# Design review: mutations in an antibody Fv against thioredoxin

The target is a thioredoxin from Bacillota.

Target sequence: MAAIKITKHNFDQEVLNSKEPVLLDFWASWCGPCRMVAPTVEEIADEMEGTAKVGKINIDEESELASKFRIMSIPTLMVVKDGKVSATSVGVKPKKEILRMLEI

Starting Fv, with each chain numbered sequentially: VH: EVQLVESGGGLVQPGGSLRLSCAASGFTFSDYEMNWVRQAPGKGLEWVSWIYRDGAVSYYADSVKGRFTISRDNAKNSLSLQMNSLRDEDTAVYYCARDINSPSYLAMDVWGQGTTVTVSS VL: DIQMTQSPSSVSASVGDRVTITCRASQGVFNFLAWYQQKPGKAPKFLIYAASNLESGVPSRFSGSGSGTDFTLTISSLQPEDFATYYCLQAWYDIETFGGGTKVEIK

The predicted pose of the binder on its target:
């Protein structure tokens, strides 16, 4: 399952109401480090299918969501469990550290 | 006391199979990712394999991919390495090693004593 | 797999000497580089994470530096207990890679 594009229109359904942990990737096209993390995020989406959901939020397109979560820099990775933020990380991270954030 | 104890090493012929075990104690095993690392006689360390805490995701060095299988049984606090199609170059001391449970960095903070595998005709 | 090249492969030194060990990655690993110490017949001991941060209990004579592809471990004043083999490890990629090791021996 590929990472899901998250917008203000599907955020409640795909993230807040998810029964699985959700990994969110806040990114923008001008962000070089975001492009380094993007392949890793897609791999996790495939490997964790059925156990965790992965969503991507383009901060240029979703300024309201970025503001709501007080996104100050990118890439930012965030885990939402049971409708609550359970972990946040700023900057590039190895895949194994991102998997650790899910705490499955 | 946090401990890892490897077992299952021995002498085996090329093409044979062997299963290594690692018994964990003194910590909540299911909270930690685990590794196998090996060292051939007189040589350096070689990372072999890694497994996620629930057992669902694993990675392998290219030198062993397709021949070795890492697995874990969280109910029994055990890590395993099934080694098939063994070759002379697989001769080594095999260590199990625990990843630190830290949000900030990757390191293998607890190591076992190692178990010796010898592949010889 | 990326390649991790350590140099020198060995160094003979006296107590009190400054020892410098280098590690070069064939591809960038940012600062996800660790250093380990291993004495004969023993499992490795973790020293440094994220290129430059000392693990708790590691003497301050050890220091690490570098990012990207070029990394250095320095022992500012070698002590008798520092005679060992040292390994770098990159942990940026899924497949981790140790360097070939640097043996620090008594001169």
């Amino acid at each position: 399952m590929a990472a899901i594009k998250i917008t203000k229109h599907n955020f409640d359904q795909e993230v807040l109401n998810s029964k699985e942990p959700v990994l969110l990737d806040f990114w923008a096209s001008w962000c070089g480090p975001c492009r380094m993390v993007a392949p890793t995020v897609e791999e996790i989406a495939d490997e964790m299918e059925g156990t965790a959901k992965v969503g991507k939020i383009n901060i240029d397109e979703e300024s309201e969501l970025a503001s709501k979560f007080r996104i100050m820099s990118i890439p930012t990775l965030m885990v939402v469990k049971d409708g609550k933020v359970s972990a946040t990380s700023v900057g590039v991270k190895p895949k194994k550290e991102i998997l650790r954030m899910l705490e499955i | 006391e946090v401990q890892l104890v490897e077992s299952g090493g021995g002498l085996v012929q090329p093409g044979g199979s062997l299963r290594l075990s690692c018994a964990a104690s003194g910590f909540t095993f299911s909270d930690y990712e685990m590794n196998w690392v090996r060292q051939a006689p007189g040589k350096g360390l070689e990372w072999v394999s890694w497994i996620y805490r629930d057992g669902a995701v694993s990675y392998y060095a290219d030198s062993v991919k397709g021949r070795f299988t890492i697995s874990r049984d969280n109910a029994k606090n055990s890590l395993s390495l099934q080694m098939n199609s063994l070759r002379d170059e697989d001769t080594a001391v095999y260590y199990c090693a625990r990843d630190i449970n830290s949000p900030s960095y990757l390191a293998m903070d607890v190591w076992g004593q190692g178990t010796t595998v010898t592949v010889s005709s | 797999d990326i390649q991790m090249t350590q140099s020198p492969s060995s160094v003979s030194a006296s107590v009190g000497d400054r020892v410098t060990i280098t590690c070069r990655a064939s591809q960038g690993v940012f600062n996800f580089l660790a250093w380990y110490q291993q004495k004969p017949g023993k499992a490795p001991k973790f020293l440094i994470y994220a290129a430059s941060n000392l693990e708790s209990g590691v003497p301050s004579r050890f220091s690490g530096s570098g990012s990207g592809t070029d990394f250095t471990l320095t022992i500012s004043s070698l002590q008798p207990e520092d005679f060992a083999t040292y390994y770098c490890l990159q942990a940026w990629y899924d497949i981790e890679t140790f360097g070939g090791g640097t043996k620090v021996e008594i001169k």

All structures and binding outcomes here come from computation, not from experiment.

## Heavy Asp54Ser

Predicted binding moves upward with heavy Asp54Ser. In CDR-H2, the aspartate rests against target Ile104, the last residue of the target chain, whereas the smaller serine only grazes it. Heavy Val57 also loses its contact with target Glu47.

Added packing cannot explain the gain, so the benefit may come from removing a negative charge near the target's acidic end. This candidate becomes the working design.

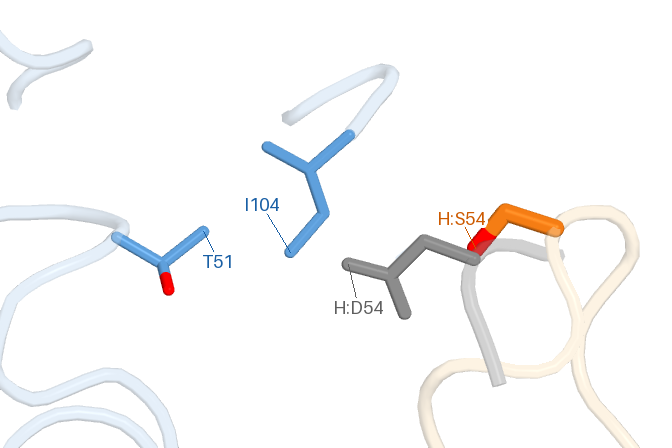
Heavy Asp54Ser near target Thr51 and Ile104, with the old side chain in gray, the new one in orange and target residues in blue. The close-ups each come from a single predicted structure, whose polar contacts are dashed; the text counts only contacts that most of the models share.

## Heavy Arg53Glu

For heavy Arg53Glu, binding is expected to fall. The CDR-H2 arginine sits close to target Arg100, so reversing its charge might seem to turn repulsion into attraction. Yet the glutamate forms no salt bridge and only brushes target Arg100, Glu103 and Ile104. Heavy Tyr52 loses its packing against target Ile104, although heavy Glu33 and Val57 gain contacts.

An acid may be unwelcome this near target Glu103. The working design keeps heavy Arg53.

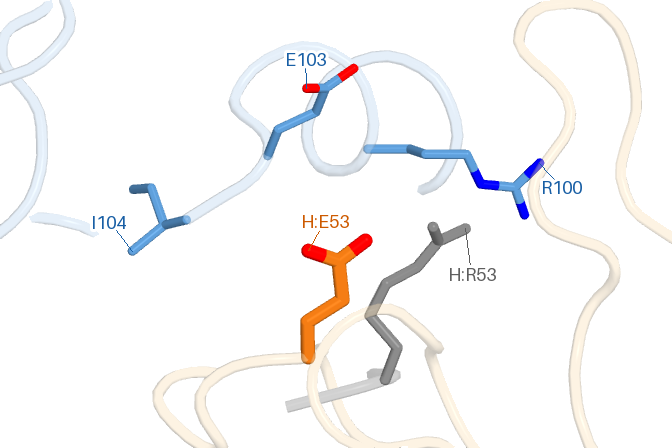
Heavy Arg53Glu with target Arg100, Glu103 and Ile104.

## Heavy Ser104His

Compared with the working design, the candidate carrying heavy Ser104His shows about the same predicted affinity. Serine and histidine alike make only glancing contact with target Glu97 from this CDR-H3 position. The larger ring finds no new partner, and the serine stays.

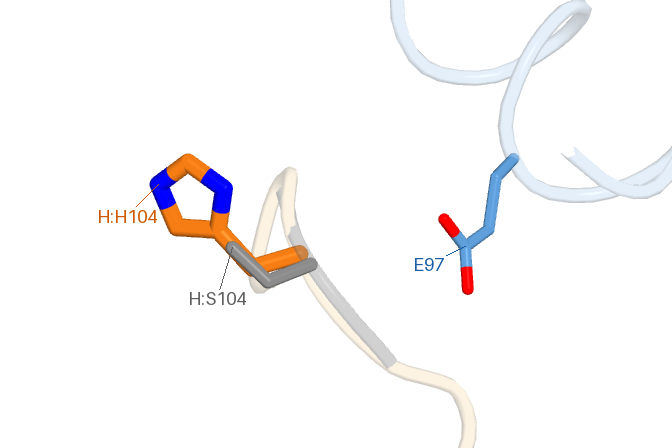
Heavy Ser104His beside target Glu97.

## Light Tyr93Asp

Light Tyr93Asp is predicted to benefit binding. This CDR-L3 residue hardly reaches target Lys96 before or after the mutation, and the new contact lies elsewhere, where heavy Tyr59 settles against target Glu47.

The local contacts do not explain the gain. One possibility is longer-range attraction between the aspartate and the target's lysine-rich stretch around Lys96. The mutation joins heavy Asp54Ser in the working design.

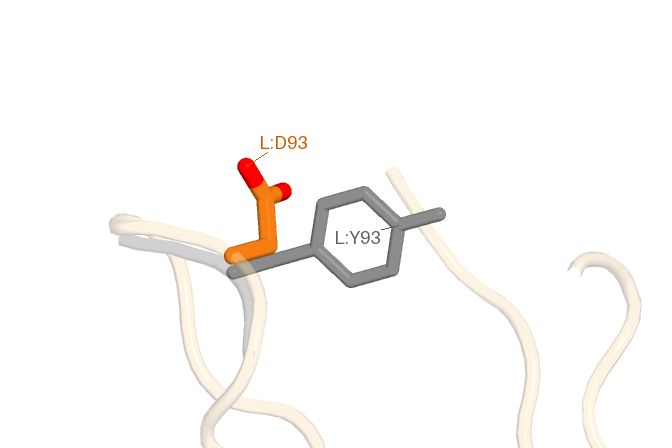
Light Tyr93Asp, with no target residue close enough to be drawn.

## Heavy Glu33Gln

In the model, heavy Glu33Gln appears to compromise binding. The CDR-H1 glutamate forms a salt bridge with target Arg100, while glutamine, similar in size but neutral, scarcely meets it. The bridge from heavy Asp99 to the same arginine also disappears, as does a backbone hydrogen bond from heavy Pro103 to target Lys93.

Gains elsewhere, including a backbone hydrogen bond from heavy Ser104 to target Glu97, do not compensate. The charge itself seems to matter, and heavy Glu33 is retained.

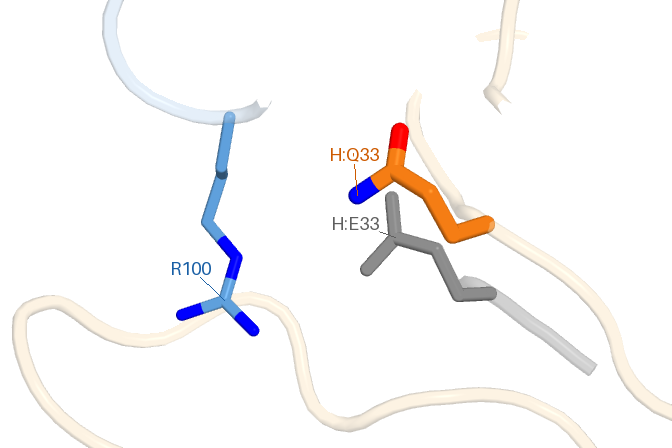
Heavy Glu33Gln facing target Arg100.

## Light Phe32Tyr

The light Phe32Tyr candidate shows improved computed binding. In CDR-L1, the phenylalanine lies against target Pro94. Tyrosine preserves that contact, and it also packs against target Glu97 and hydrogen-bonds to it. The likely advantage is a hydroxyl that supplies a polar partner without giving up the ring against the proline.

Elsewhere, heavy Arg53 and Ser54 gain packing against target Ile104, and heavy Val57 against target Glu47. Light Phe30 loses target Val92, and heavy Pro103 loses its backbone bond to target Lys93. The mutation is carried forward.

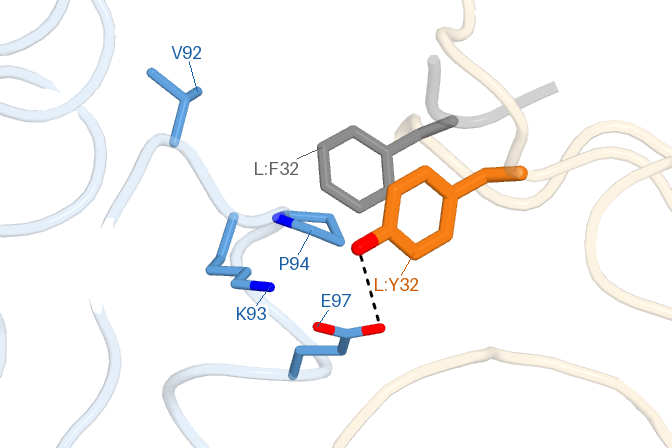
Light Phe32Tyr among target Val92, Lys93, Pro94 and Glu97.

## Heavy Glu33Trp

Predicted binding moves sharply downward with heavy Glu33Trp. The indole packs against target Lys96, Leu99 and Arg100, but the glutamate's salt bridge is gone. Heavy Trp50 loses contact with target Leu99, and heavy Tyr52 loses its hydrogen bonds to the target backbone at Leu99 and Glu103.

A new bridge from heavy Asp99 to target Lys96 does not rescue the candidate. Tryptophan probably costs more than glutamine because it both removes the charge and crowds its neighbors. It is set aside.

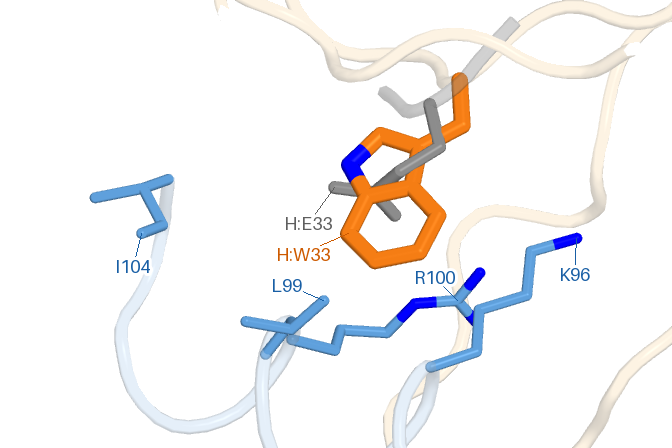
Heavy Glu33Trp with target Lys96, Leu99, Arg100 and Ile104.

## Heavy Trp50Asp

For heavy Trp50Asp, binding is expected to fall steeply. The CDR-H2 tryptophan covers target Lys96 and Leu99, and aspartate trades that packing for a salt bridge to the lysine. Heavy Tyr52 also loses its hydrogen bonds to the target backbone at Leu99, Glu103 and Ile104.

The broad ring may both bury nonpolar surface and keep the nearby tyrosine aligned, jobs a small acid is poorly suited to. Heavy Trp50 stays.

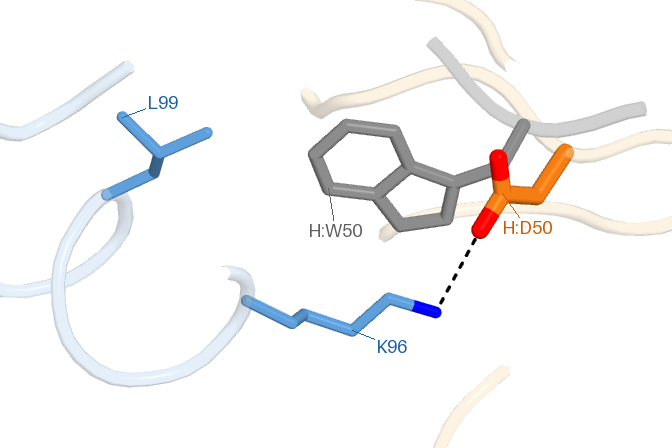
Heavy Trp50Asp next to target Lys96 and Leu99.

## Heavy Ser104Asp

Relative to the working design, heavy Ser104Asp brings essentially no change in modelled affinity. Where serine only skims target Glu97, aspartate makes a salt bridge with target Lys93, and heavy Val57 gains contact with target Met48.

A charge pair at the interface rim may only repay the cost of displacing water. As with histidine, the position seems tolerant, and the mutation is not adopted.

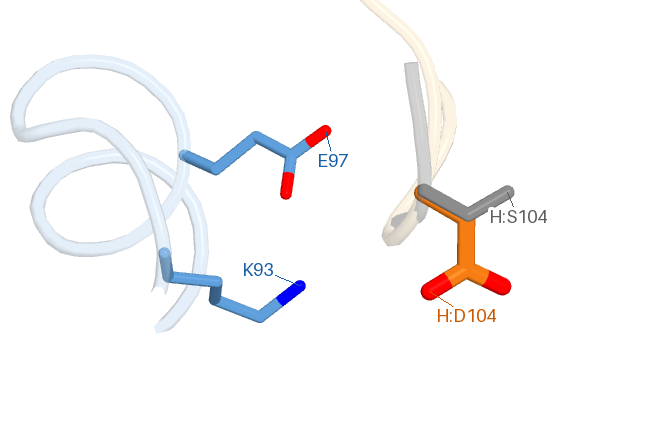
Heavy Ser104Asp with target Lys93 and Glu97.

## Light Phe30Trp

Light Phe30Trp is predicted to be neutral for binding. The CDR-L1 phenylalanine leans on target Met36, while tryptophan leans on target Val92 instead. Exchanging one hydrophobic partner for another plausibly leaves the balance even, and the phenylalanine remains.

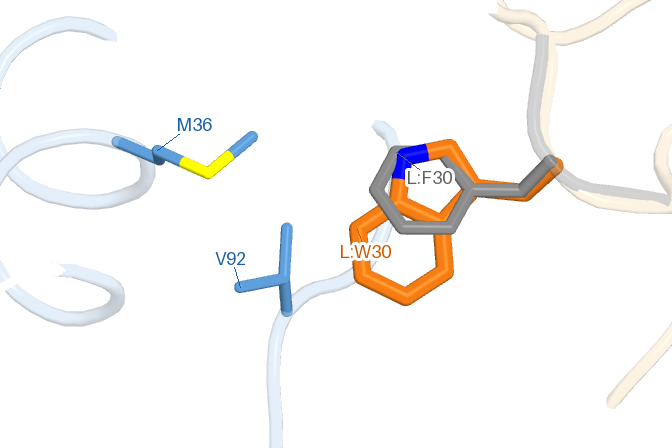
Light Phe30Trp near target Met36 and Val92.

## Heavy Arg53Gln

In the model, heavy Arg53Gln appears neutral for binding. Glutamine removes the like charge beside target Arg100 but gives up the arginine's packing against target Glu103 and Ile104. Heavy Glu33 gains packing against target Arg100, and heavy Tyr52 against target Met48.

These effects may cancel. The result also suggests that the earlier glutamate suffers more from its negative charge than from the absence of arginine, though the backgrounds differ. The working design is unchanged.

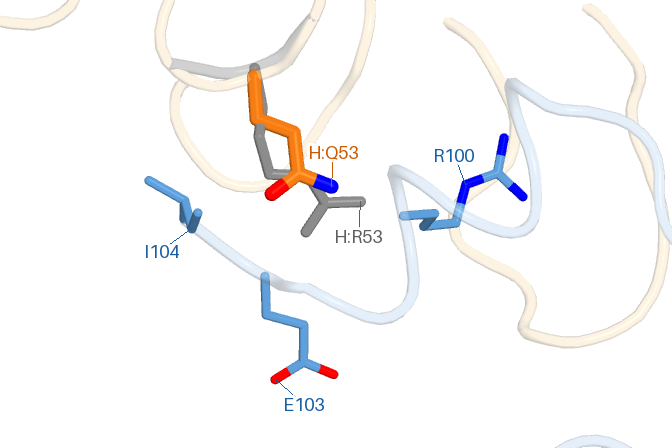
Heavy Arg53Gln with target Arg100, Glu103 and Ile104.

## Heavy Tyr52Trp

The heavy Tyr52Trp candidate shows reduced computed binding. The CDR-H2 tyrosine packs against target Leu99 and hydrogen-bonds to the target backbone at Leu99, Glu103 and Ile104. Tryptophan contacts target Leu99, Arg100 and Ile104 but makes none of those bonds. Heavy Trp50 also loses target Leu99, and heavy Arg53 and Ser54 lose target Ile104.

The exposed backbone at the end of the target helix seems better served by a well-placed hydroxyl than by a larger ring. The tyrosine is kept.

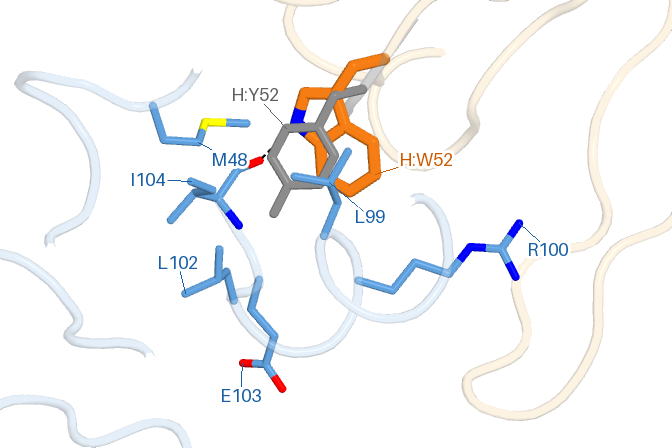
Heavy Tyr52Trp among target Met48, Leu99, Arg100, Leu102, Glu103 and Ile104.

## Heavy Pro103Thr

Predicted binding stays level with heavy Pro103Thr. The CDR-H3 proline has marginal contact with target Glu97, and threonine is just as loosely associated with target Lys93, Glu97 and Arg100. No firm interaction is made or broken, and the proline stays.

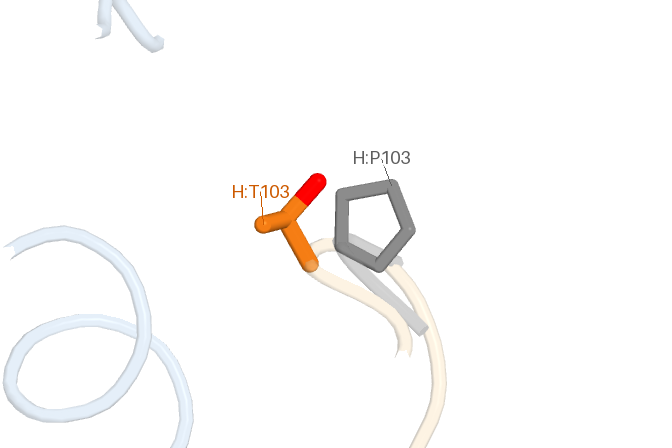
Heavy Pro103Thr, with no target residue near enough to appear.

## Heavy Pro103His

For heavy Pro103His, binding is expected to hold. Histidine replaces the proline's faint contact with target Glu97 with a hydrogen bond to target Glu103. Water may satisfy these groups about equally well, which would leave little net benefit. The mutation is not carried forward.

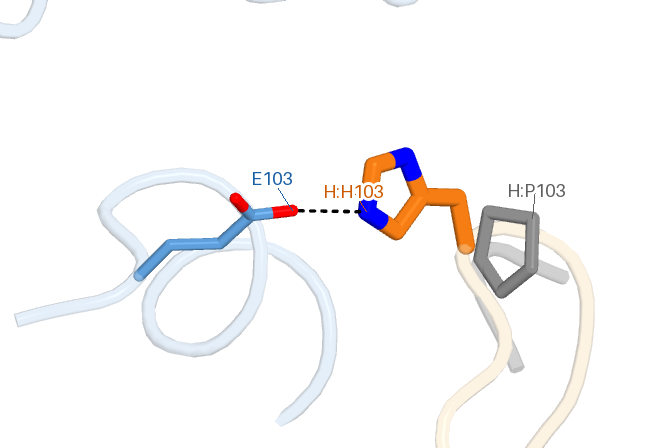
Heavy Pro103His beside target Glu103.

## Light Asp94Gln

Against the working design, the candidate carrying light Asp94Gln shows much the same predicted affinity. The CDR-L3 aspartate packs against target Lys95 and forms a salt bridge with it, but also sits near the like charge of target Glu43. Glutamine keeps only the backbone hydrogen bond to target Lys96, and heavy Tyr59 loses its packing against that residue.

Losing an attraction and a repulsion together may come out even. The aspartate remains.

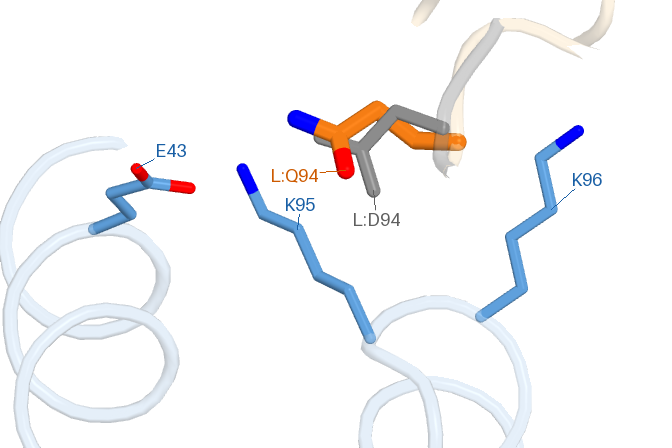
Light Asp94Gln with target Glu43, Lys95 and Lys96.

## Heavy Trp50Glu

Heavy Trp50Glu is predicted to be highly detrimental to binding. Glutamate packs against target Lys96 and forms a salt bridge with it, but lacks the tryptophan's contact with target Leu99. Heavy Tyr52 again loses its hydrogen bonds to the target backbone, and a new one from heavy Ser54 to the backbone of target Ile104 does not make up for them.

Both acids fare badly, which points to a need for the ring's bulk and nonpolar surface. The working design keeps heavy Trp50.

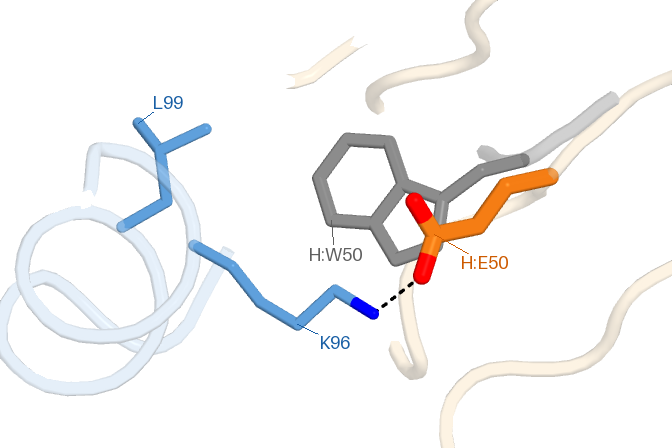
Heavy Trp50Glu next to target Lys96 and Leu99.

## Light Asp94Glu

In the model, light Asp94Glu appears to leave binding about where it is. The longer acid loses the packing and salt bridge with target Lys95, remains near target Glu43, and keeps the backbone hydrogen bond to target Lys96.

Here the repulsion persists without the bridge, so cancelling charges cannot be the whole explanation at this position. More likely, the backbone bond shared by aspartate, glutamine and glutamate matters more than the side chain. The mutation is not adopted.

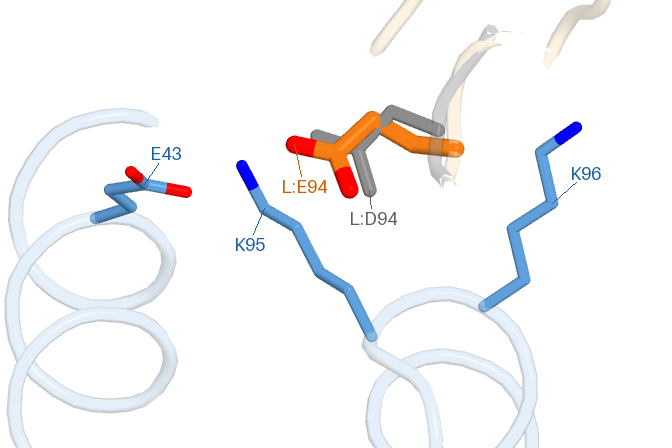
Light Asp94Glu with target Glu43, Lys95 and Lys96.

## The resulting design

The best candidate combines heavy Asp54Ser with light Phe32Tyr/Tyr93Asp. Its predicted binding is far better than that of the starting Fv, and its interface is modelled with confidence.

Final Fv: VH: EVQLVESGGGLVQPGGSLRLSCAASGFTFSDYEMNWVRQAPGKGLEWVSWIYRSGAVSYYADSVKGRFTISRDNAKNSLSLQMNSLRDEDTAVYYCARDINSPSYLAMDVWGQGTTVTVSS VL: DIQMTQSPSSVSASVGDRVTITCRASQGVFNYLAWYQQKPGKAPKFLIYAASNLESGVPSRFSGSGSGTDFTLTISSLQPEDFATYYCLQAWDDIETFGGGTKVEIK

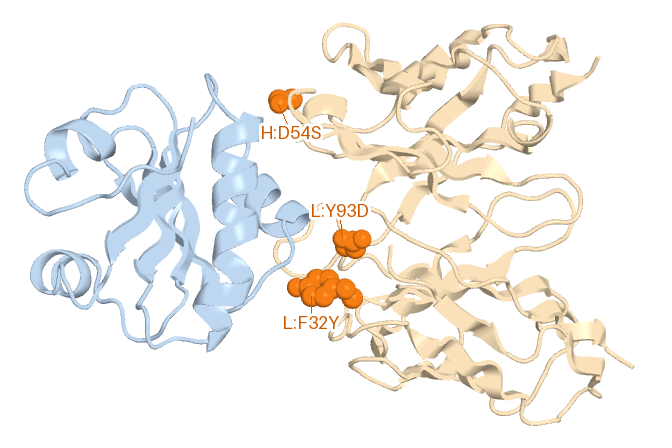
The whole complex, with the target in pale blue, the binder in pale orange, and heavy Ser54 and light Tyr32 and Asp93 as orange spheres.

## What this target wants from a binder

The predictions favor a binder that grips the target's C-terminal segment, from Val92 to Ile104. The clearest needs are in the heavy chain: an acid at position 33 for target Arg100, a broad aromatic at 50 over target Lys96 and Leu99, and a tyrosine at 52 to hydrogen-bond to the target backbone. In the light chain, they favor tyrosine at 32, meeting target Pro94 and Glu97, and aspartate over tyrosine at 93, for less certain reasons.

Heavy Tyr59 and Leu106, light Trp92 and Glu96, and the CDR-H3 backbone around target Arg100 also form the modelled interface, though no candidate tests them directly. Heavy positions 103 and 104 and light positions 30 and 94 tolerate the substitutions tried, without gain.

The predictions argue against acids at heavy 53 and 54, near the target's acidic end, where arginine or glutamine suits the former and serine the latter. They also disfavor tryptophan at heavy 33 or 52, and trading the aromatic packing at heavy 50 for a salt bridge.